Mutating a nanobody against FtsK

The target is the DNA translocase FtsK from Bacillota.

Target sequence: MFIFFKRRFWNSGILDETFKSFCIGANVESAVVGTSITKYEIKLATGTKVSRVVNLSDDLALALAAKDTRIEAPIPGKSLVGVDIPNA

Starting nanobody, numbered sequentially along the chain: EVQLVESGGGLVQPGGSLRLSCTTSTSISSLDAVGWYRQAPGKQRELVASIVNGRIKVYADSMKGRFTISRDNARNTVFLEMNNLTTEDTAVYYCNARLEISPDDDPDYWGQGTQVTVSS

Modelled complex:
């Protein structure tokens, strides 16, 4: 557990670069680290369609070398999109 | 080579608040991560909150909503505001910094720790 938390920090950078490479106006604002998953909370620039992030699910999994990703759009009560990445 | 000095710990009643400070000996904007971990007696050291790449706020799920991390680049200081404290928050709180984040472990730096005790 402790030795793998550093990948969670690394993943936030990969997410930002992935959004940039797909020309999506989105960046990671925060992350919440749980025991099984880490939820990255994504801020969208004005005019960015939520569907563009949702449609990246497989590309995000590939970029992170993760088995799967889950996207919650929008996060209830927030103007943010959630991307759940399994902890290694 | 990076020295970290924590302050702001102490004794507080349940439901109380504390603000921890960590001052870095180098420019805080040169650090890829700076944040807080804690270790309660008999438990492993765990993440509390960290600021990654100078802006991304990372929290352990159990601390979300009660704890807020922030930083002051001009003073090379990172802060942890702790609210609605319970006895389960009693621990030594450590500042941690990393010069570089990578999937491989890079060296990190630890402060000496500051004790937080929540007791009536």
């Amino acid at each position: 557990m402790f030795i793998f938390f550093k990948r969670r920090f690394w993943n936030s950078g990969i997410l930002d670069e992935t959004f940039k490479s797909f020309c999506i106006g989105a960046n990671v604002e925060s992350a919440v680290v749980g025991t099984s998953i880490t939820k990255y909370e994504i801020k969208l620039a004005t005019g960015t369609k939520v569907s563009r992030v949702v449609n990246l699910s497989d590309d995000l999994a590939l970029a992170l070398a993760a088995k799967d990703t889950r996207i919650e759009a929008p996060i209830p009560g927030k103007s943010l999109v959630g991307v759940d990445i399994p902890n290694a | 080579e990076v020295q970290l000095v924590e302050s702001g710990g102490g004794l507080v009643q349940p439901g109380g608040s504390l603000r921890l400070s960590c001052t870095t000996s180098t420019s805080i904007s040169s650090l890829d991560a700076v944040g807080w971990y804690r270790q309660a007696p008999g438990k492993q050291r765990e993440l509390v909150a960290s600021i990654v790449n100078g802006r991304i706020k990372v929290y352990a799920d159990s601390m979300k909503g009660r704890f807020t991390i922030s930083r002051d680049n001009a003073r090379n200081t990172v802060f942890l505001e702790m609210n609605n404290l319970t006895t389960e928050d009693t621990a030594v709180y450590y500042c941690n910094a990393r010069l570089e984040i990578s999937p491989d472990d890079d060296p990190d730096y630890w402060g000496q720790g500051t004790q937080v005790t929540v007791s009536s």

All structures and binding outcomes here are computed predictions, not measurements.

1. The model suggests that R98H leaves affinity for the target higher than before. In CDR3, R98 lies against target K6, putting two positive charges together. The mostly neutral histidine keeps that contact and adds target F9, while binder D106 gains a backbone hydrogen bond to K6. Relief of repulsion is a likely explanation, and this variant becomes the reference.

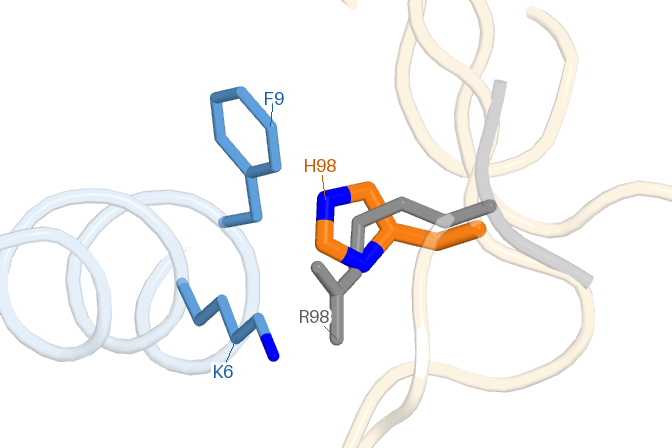
R98H beside target K6 and F9, with the old side chain gray, the new one orange and target residues blue. These views use one predicted model apiece and draw its polar contacts as dashes; the description keeps to bonds found in a majority of the models.

2. The Y59N variant's predicted affinity sinks far below the reference. This CDR2 residue pairs with target strand residues A31 and V33 through its backbone, and asparagine keeps those bonds. Yet the pose shifts: binder H98 loses target F9, and binder I101 loses F9 and W10. The tyrosine may help orient the nanobody in this background.

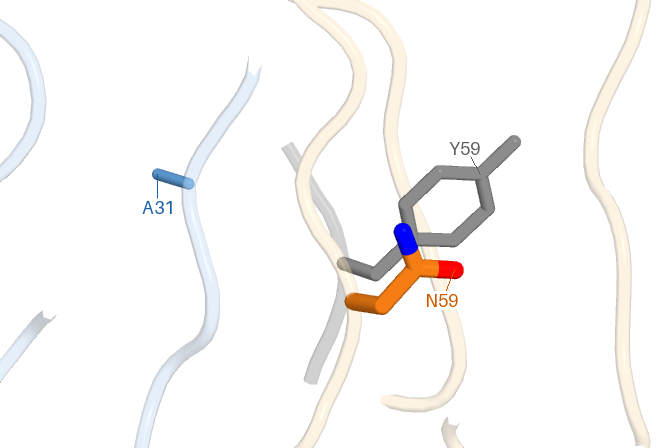
Y59N beside target A31.

3. Once S50M/I56Y/K57Y/I101A is in the sequence, affinity is expected to be much lower. M50 still meets target F9 and Y56 gains a hydrogen bond to target D16, but position 57 loses its backbone bond to target E29, as does binder R55 its bond to V28. A101 gives up target F9 and W10. Both CDR2 and CDR3 lose contacts, so no single mutation can be blamed.

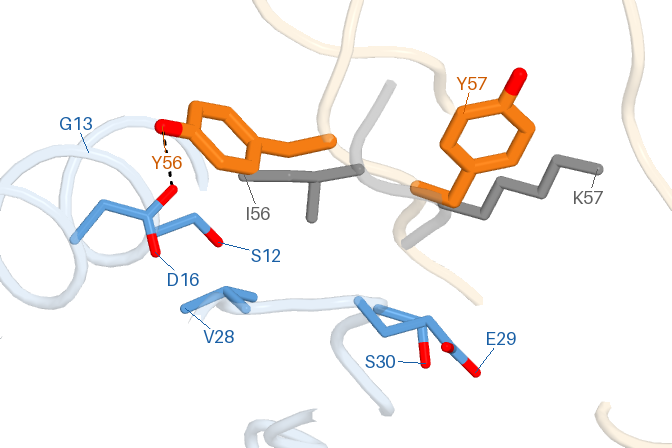
I56Y and K57Y with target S12, G13, D16, V28, E29 and S30.

4. In the presence of Y59N/S102N, predicted binding appears greatly diminished. In the reference, Y59 pairs with the target strand and S102 only grazes target W10. The variant has no reliable pose, so its contacts cannot be read, but S102N evidently does not rescue Y59N.

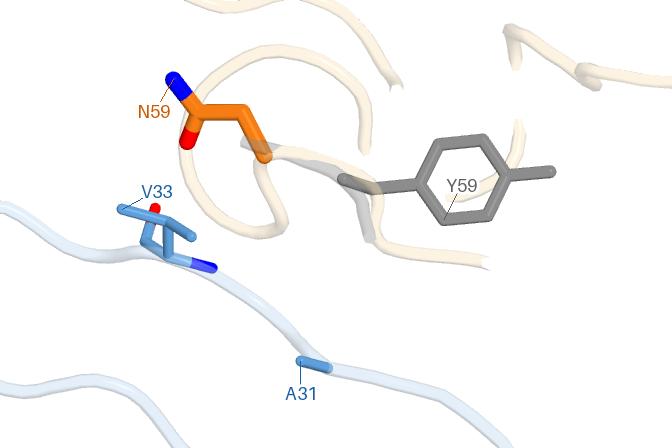
Y59N laid onto the reference pose, with target A31 and V33.

5. The model suggests that K57P/Y59N leaves affinity about where it was. P57 gives up the backbone bond to target E29, since proline has no amide hydrogen, but keeps the bond to A31 and rests against S30. Binder N59 retains its strand pairing. Because Y59N alone is so costly, proline seems to compensate, perhaps by stiffening CDR2. The reference stays unchanged.

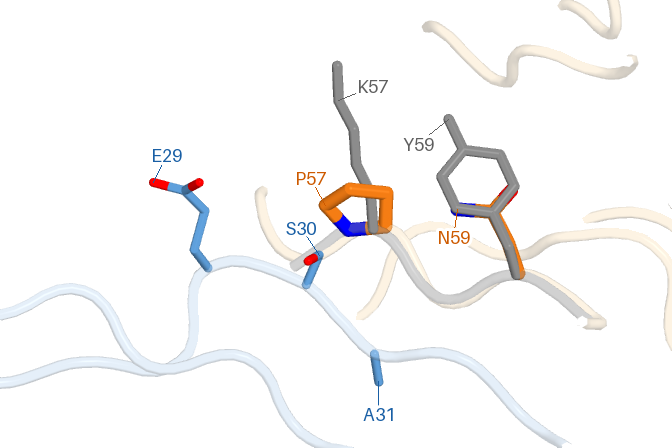
K57P and Y59N with target E29, S30 and A31.

6. The S50D variant's modelled affinity falls below the reference. S50 in CDR2 sits against target F9, whereas aspartate forms a salt bridge with target R8. The pose moves, and binder A33 and L47 lose target F9 and F5, respectively. The new ion pair apparently cannot repay the cost of placing a charge beside this aromatic patch.

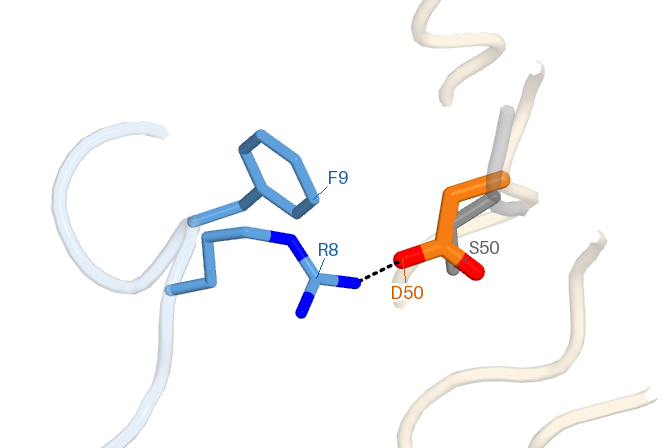
S50D with target R8 and F9.

7. With S50T/R55Y/H98P/P103L in place, affinity is predicted to be lower. T50 keeps target F9, but Y55 replaces the salt bridge to target D16 with a hydrogen bond and lets go of V28. P98 no longer reaches target K6 or F9, and L103 leaves target W10. Any of these losses could contribute.

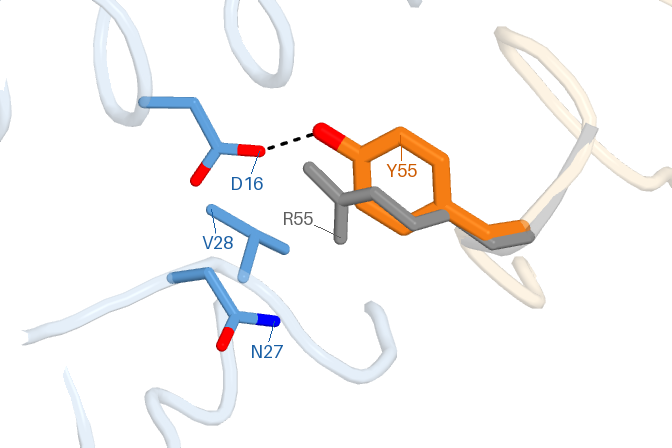
R55Y with target D16, N27 and V28.

8. In the presence of K57P/D106G, computed binding appears essentially unaffected. P57 again trades its bond to target E29 for contact with S30. G106 stops packing against target K6 but keeps the backbone bond to it, while binder D105 forms a salt bridge with K6 and binder S102 settles against target W10. Gains and losses seem to cancel, and the pair is not adopted.

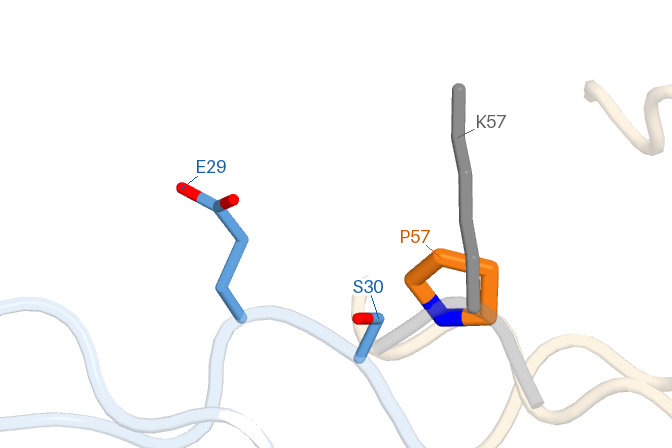
K57P with target E29 and S30.

9. The model suggests that S102W lowers affinity. Tryptophan only brushes target W10, just as serine does, and binder D106 loses its packing against target K6. The large ring buys no new interface and may disturb the CDR3 loop.

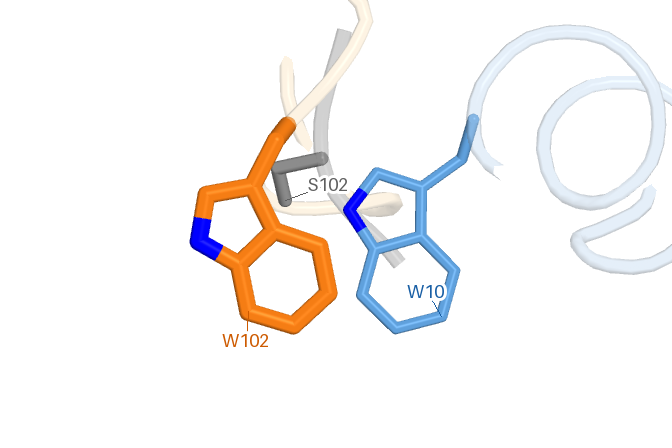
S102W beside target W10.

10. The I101K variant's affinity is predicted to drop far below the reference. I101 lies across F9 and W10 of the target helix, and lysine makes no lasting contact in its place. Binder V58 also loses F9, and binder P103 loses W10. These aromatic rings probably need a compact hydrophobic partner, a role that a flexible, charged side chain fills poorly.

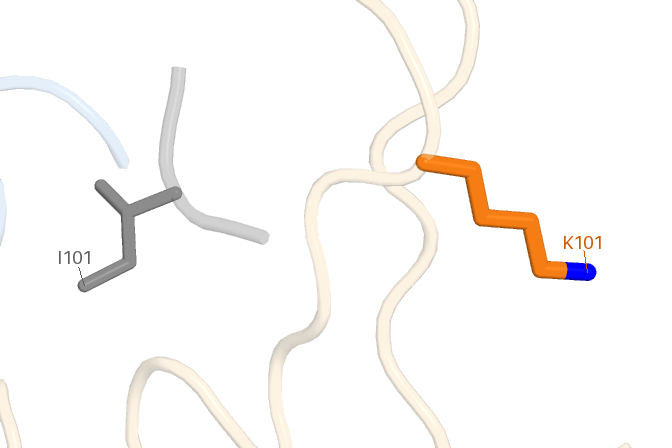
I101K, with the old binder laid onto the new pose and no target residue near enough to draw.

11. Once Y59Q is in the sequence, affinity is expected to be much lower. Where tyrosine pairs with target A31 and V33, the glutamine variant yields no trustworthy pose to inspect. Together with Y59N, this suggests that a polar amide cannot replace the ring while binder position 57 is still lysine.

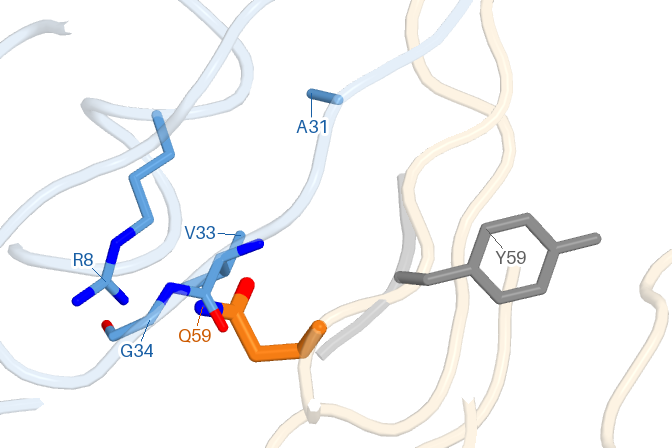
Y59Q laid onto the reference pose, with target R8, A31, V33 and G34.

12. In the presence of K57P/Y59N/D105K/D106G, predicted binding appears enhanced. P57 and N59 pair with the target strand as in variant 5. D105 has no stable contact, but K105 makes a backbone hydrogen bond to target K6, while G106 largely withdraws from it. Binder E100 gains a backbone bond to K6 too, and binder S102 meets target W10. A better seated CDR3 may explain the gain, though D105K is never tested alone. All four mutations enter the reference.

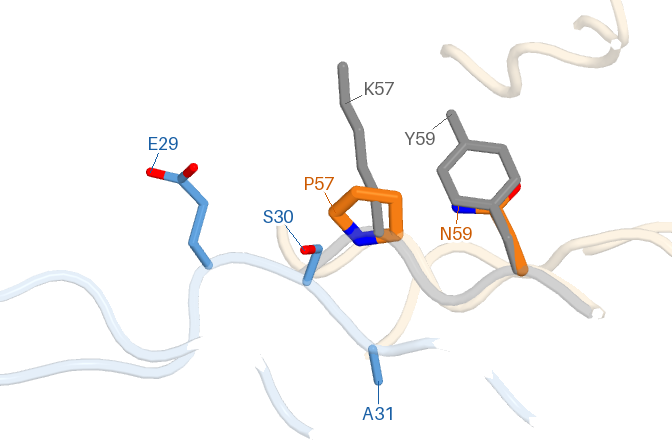
K57P and Y59N alongside target E29, S30 and A31.

13. The model suggests that D104R leaves affinity roughly unchanged. D104 only skims target I3, K6 and R7, and arginine finds no persistent partner. Tolerance of a charge reversal fits a position at the edge of the interface, and the reference keeps its aspartate.

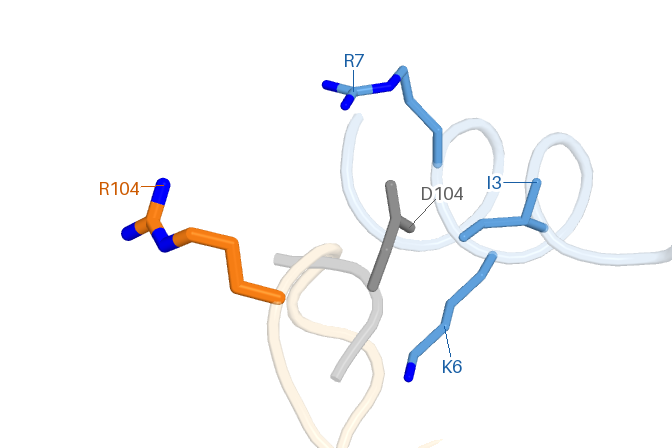
D104R with target I3, K6 and R7.

14. The G54N/S102N variant's predicted affinity rises above the reference. Position 54 in CDR2 has no regular target contact before or after. N102 keeps target W10 and adds a backbone hydrogen bond to K6, while binder L47 picks up target F9 and binder P103 picks up target R7. The contacts point toward position 102, but an indirect effect of N54 cannot be excluded. Both are carried forward.

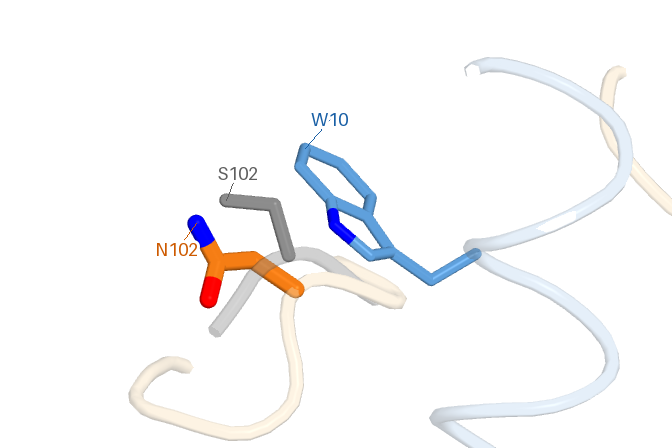
S102N beside target W10.

15. With N102L in place, affinity is expected to be lower. Leucine still leans on target W10, but the backbone bonds from binder positions 102 and 105 to target K6 disappear, and a new salt bridge from binder D108 to K6 does not make up for them. As with S102W, a bulky hydrophobic residue may disfavor the loop shape that holds K6.

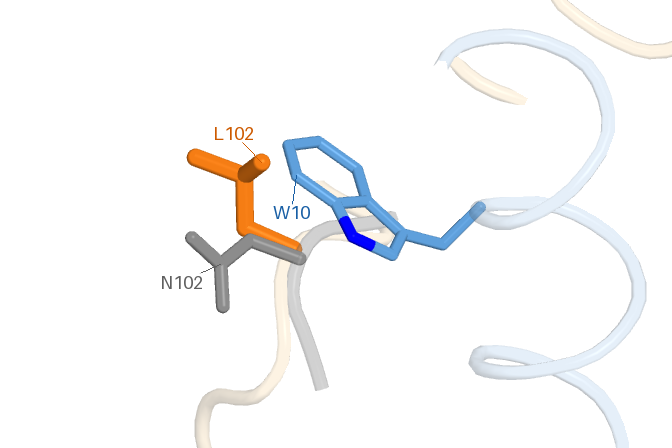
N102L beside target W10.

16. In the presence of S50R/V52I/P57N/N59A, modelled binding appears sharply diminished. CDR2 leaves target F9 and the strand it pairs with, and the nanobody shifts. I52 now meets target V54, N57 bonds to the backbone of target I71, R50 hardly reaches target E72 and A73, and A59 has no stable partner. Binder Y37 also loses target F2 and F5. The individual effects cannot be separated.

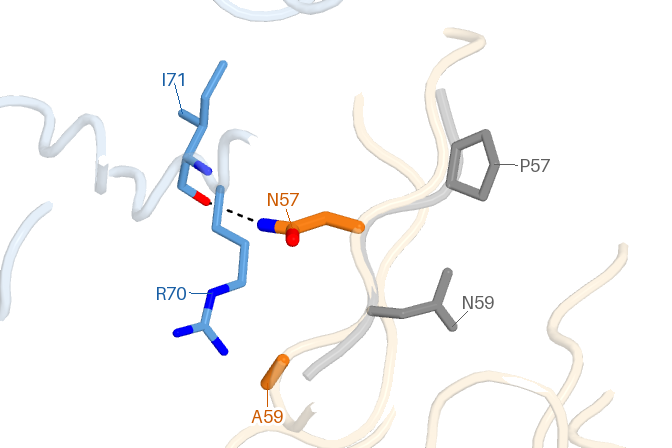
P57N and N59A with target R70 and I71, the old binder laid onto the new pose.

17. The model suggests that A33I leaves affinity lower than before. This CDR1 position touches target F9 with either side chain, but with isoleucine, binder H98 loses F9 and binder P103 loses target R7. The branched residue probably crowds a site that alanine already fills well.

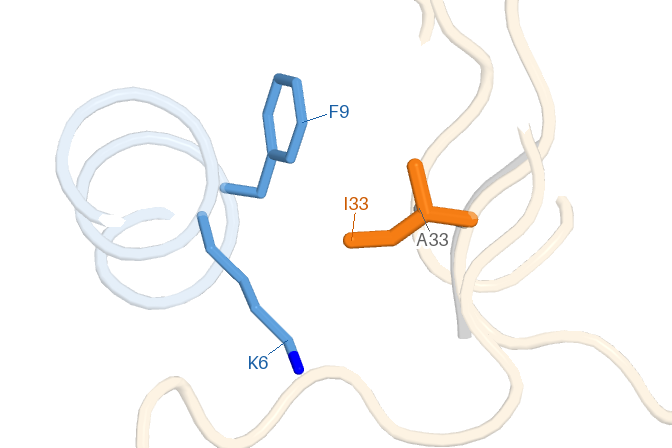
A33I with target K6 and F9.

18. The E100W variant's computed affinity falls below the reference. Tryptophan exchanges the backbone bond to target K6 for packing against F9 and W10, but binder I101 loses both rings and binder H98 loses F9. New salt bridges from binder D104 and D108 to target R7 and K6, respectively, do not compensate. The tryptophan seems to displace packing that is already useful.

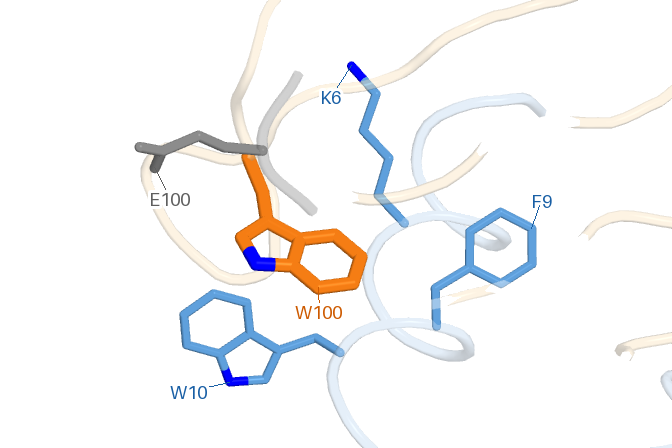
E100W with target K6, F9 and W10.

The best design overall is variant 14, which carries G54N/K57P/Y59N/R98H/S102N/D105K/D106G and is predicted to bind far better than the starting nanobody.

Final sequence: EVQLVESGGGLVQPGGSLRLSCTTSTSISSLDAVGWYRQAPGKQRELVASIVNNRIPVNADSMKGRFTISRDNARNTVFLEMNNLTTEDTAVYYCNAHLEINPDKGPDYWGQGTQVTVSS

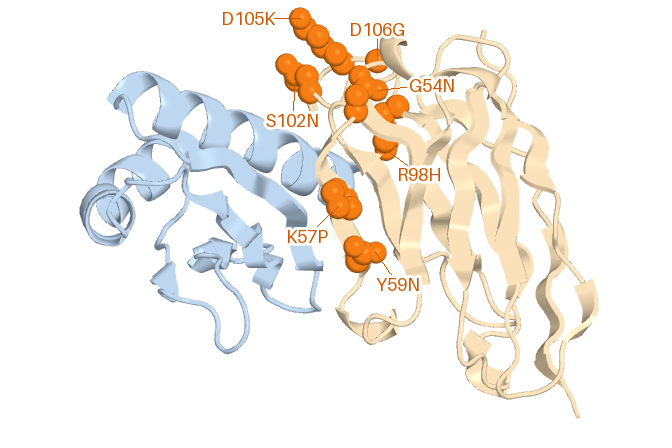
The final complex, with the target pale blue, the binder pale orange and side chains that differ from the start as orange spheres.

The predictions favor a binder that covers the aromatic face of the target helix without crowding it. Framework Y37, R45 and W110 meet target F2, while binder A33, L47, S50, V52, V58, H98 and I101 surround target F9. Position 33 is best kept small, 50 small and uncharged, and 101 hydrophobic, so that it also covers target W10.

Along the target strand, they favor backbone pairing from binder positions 57, 59 and 61 to target A31 and V33, with binder R55 retained opposite target D16. Tyrosine suits position 59, and asparagine is tolerated there only in variants with proline at 57.

Around target K6, they favor histidine over arginine at binder position 98, a small polar residue such as asparagine at 102, and a CDR3 that offers backbone hydrogen bonds from 100, 102 and 105. The changes to avoid are new charges beside target F9 and bulky hydrophobic residues at binder positions 33, 100 or 102, even when they bring new contacts.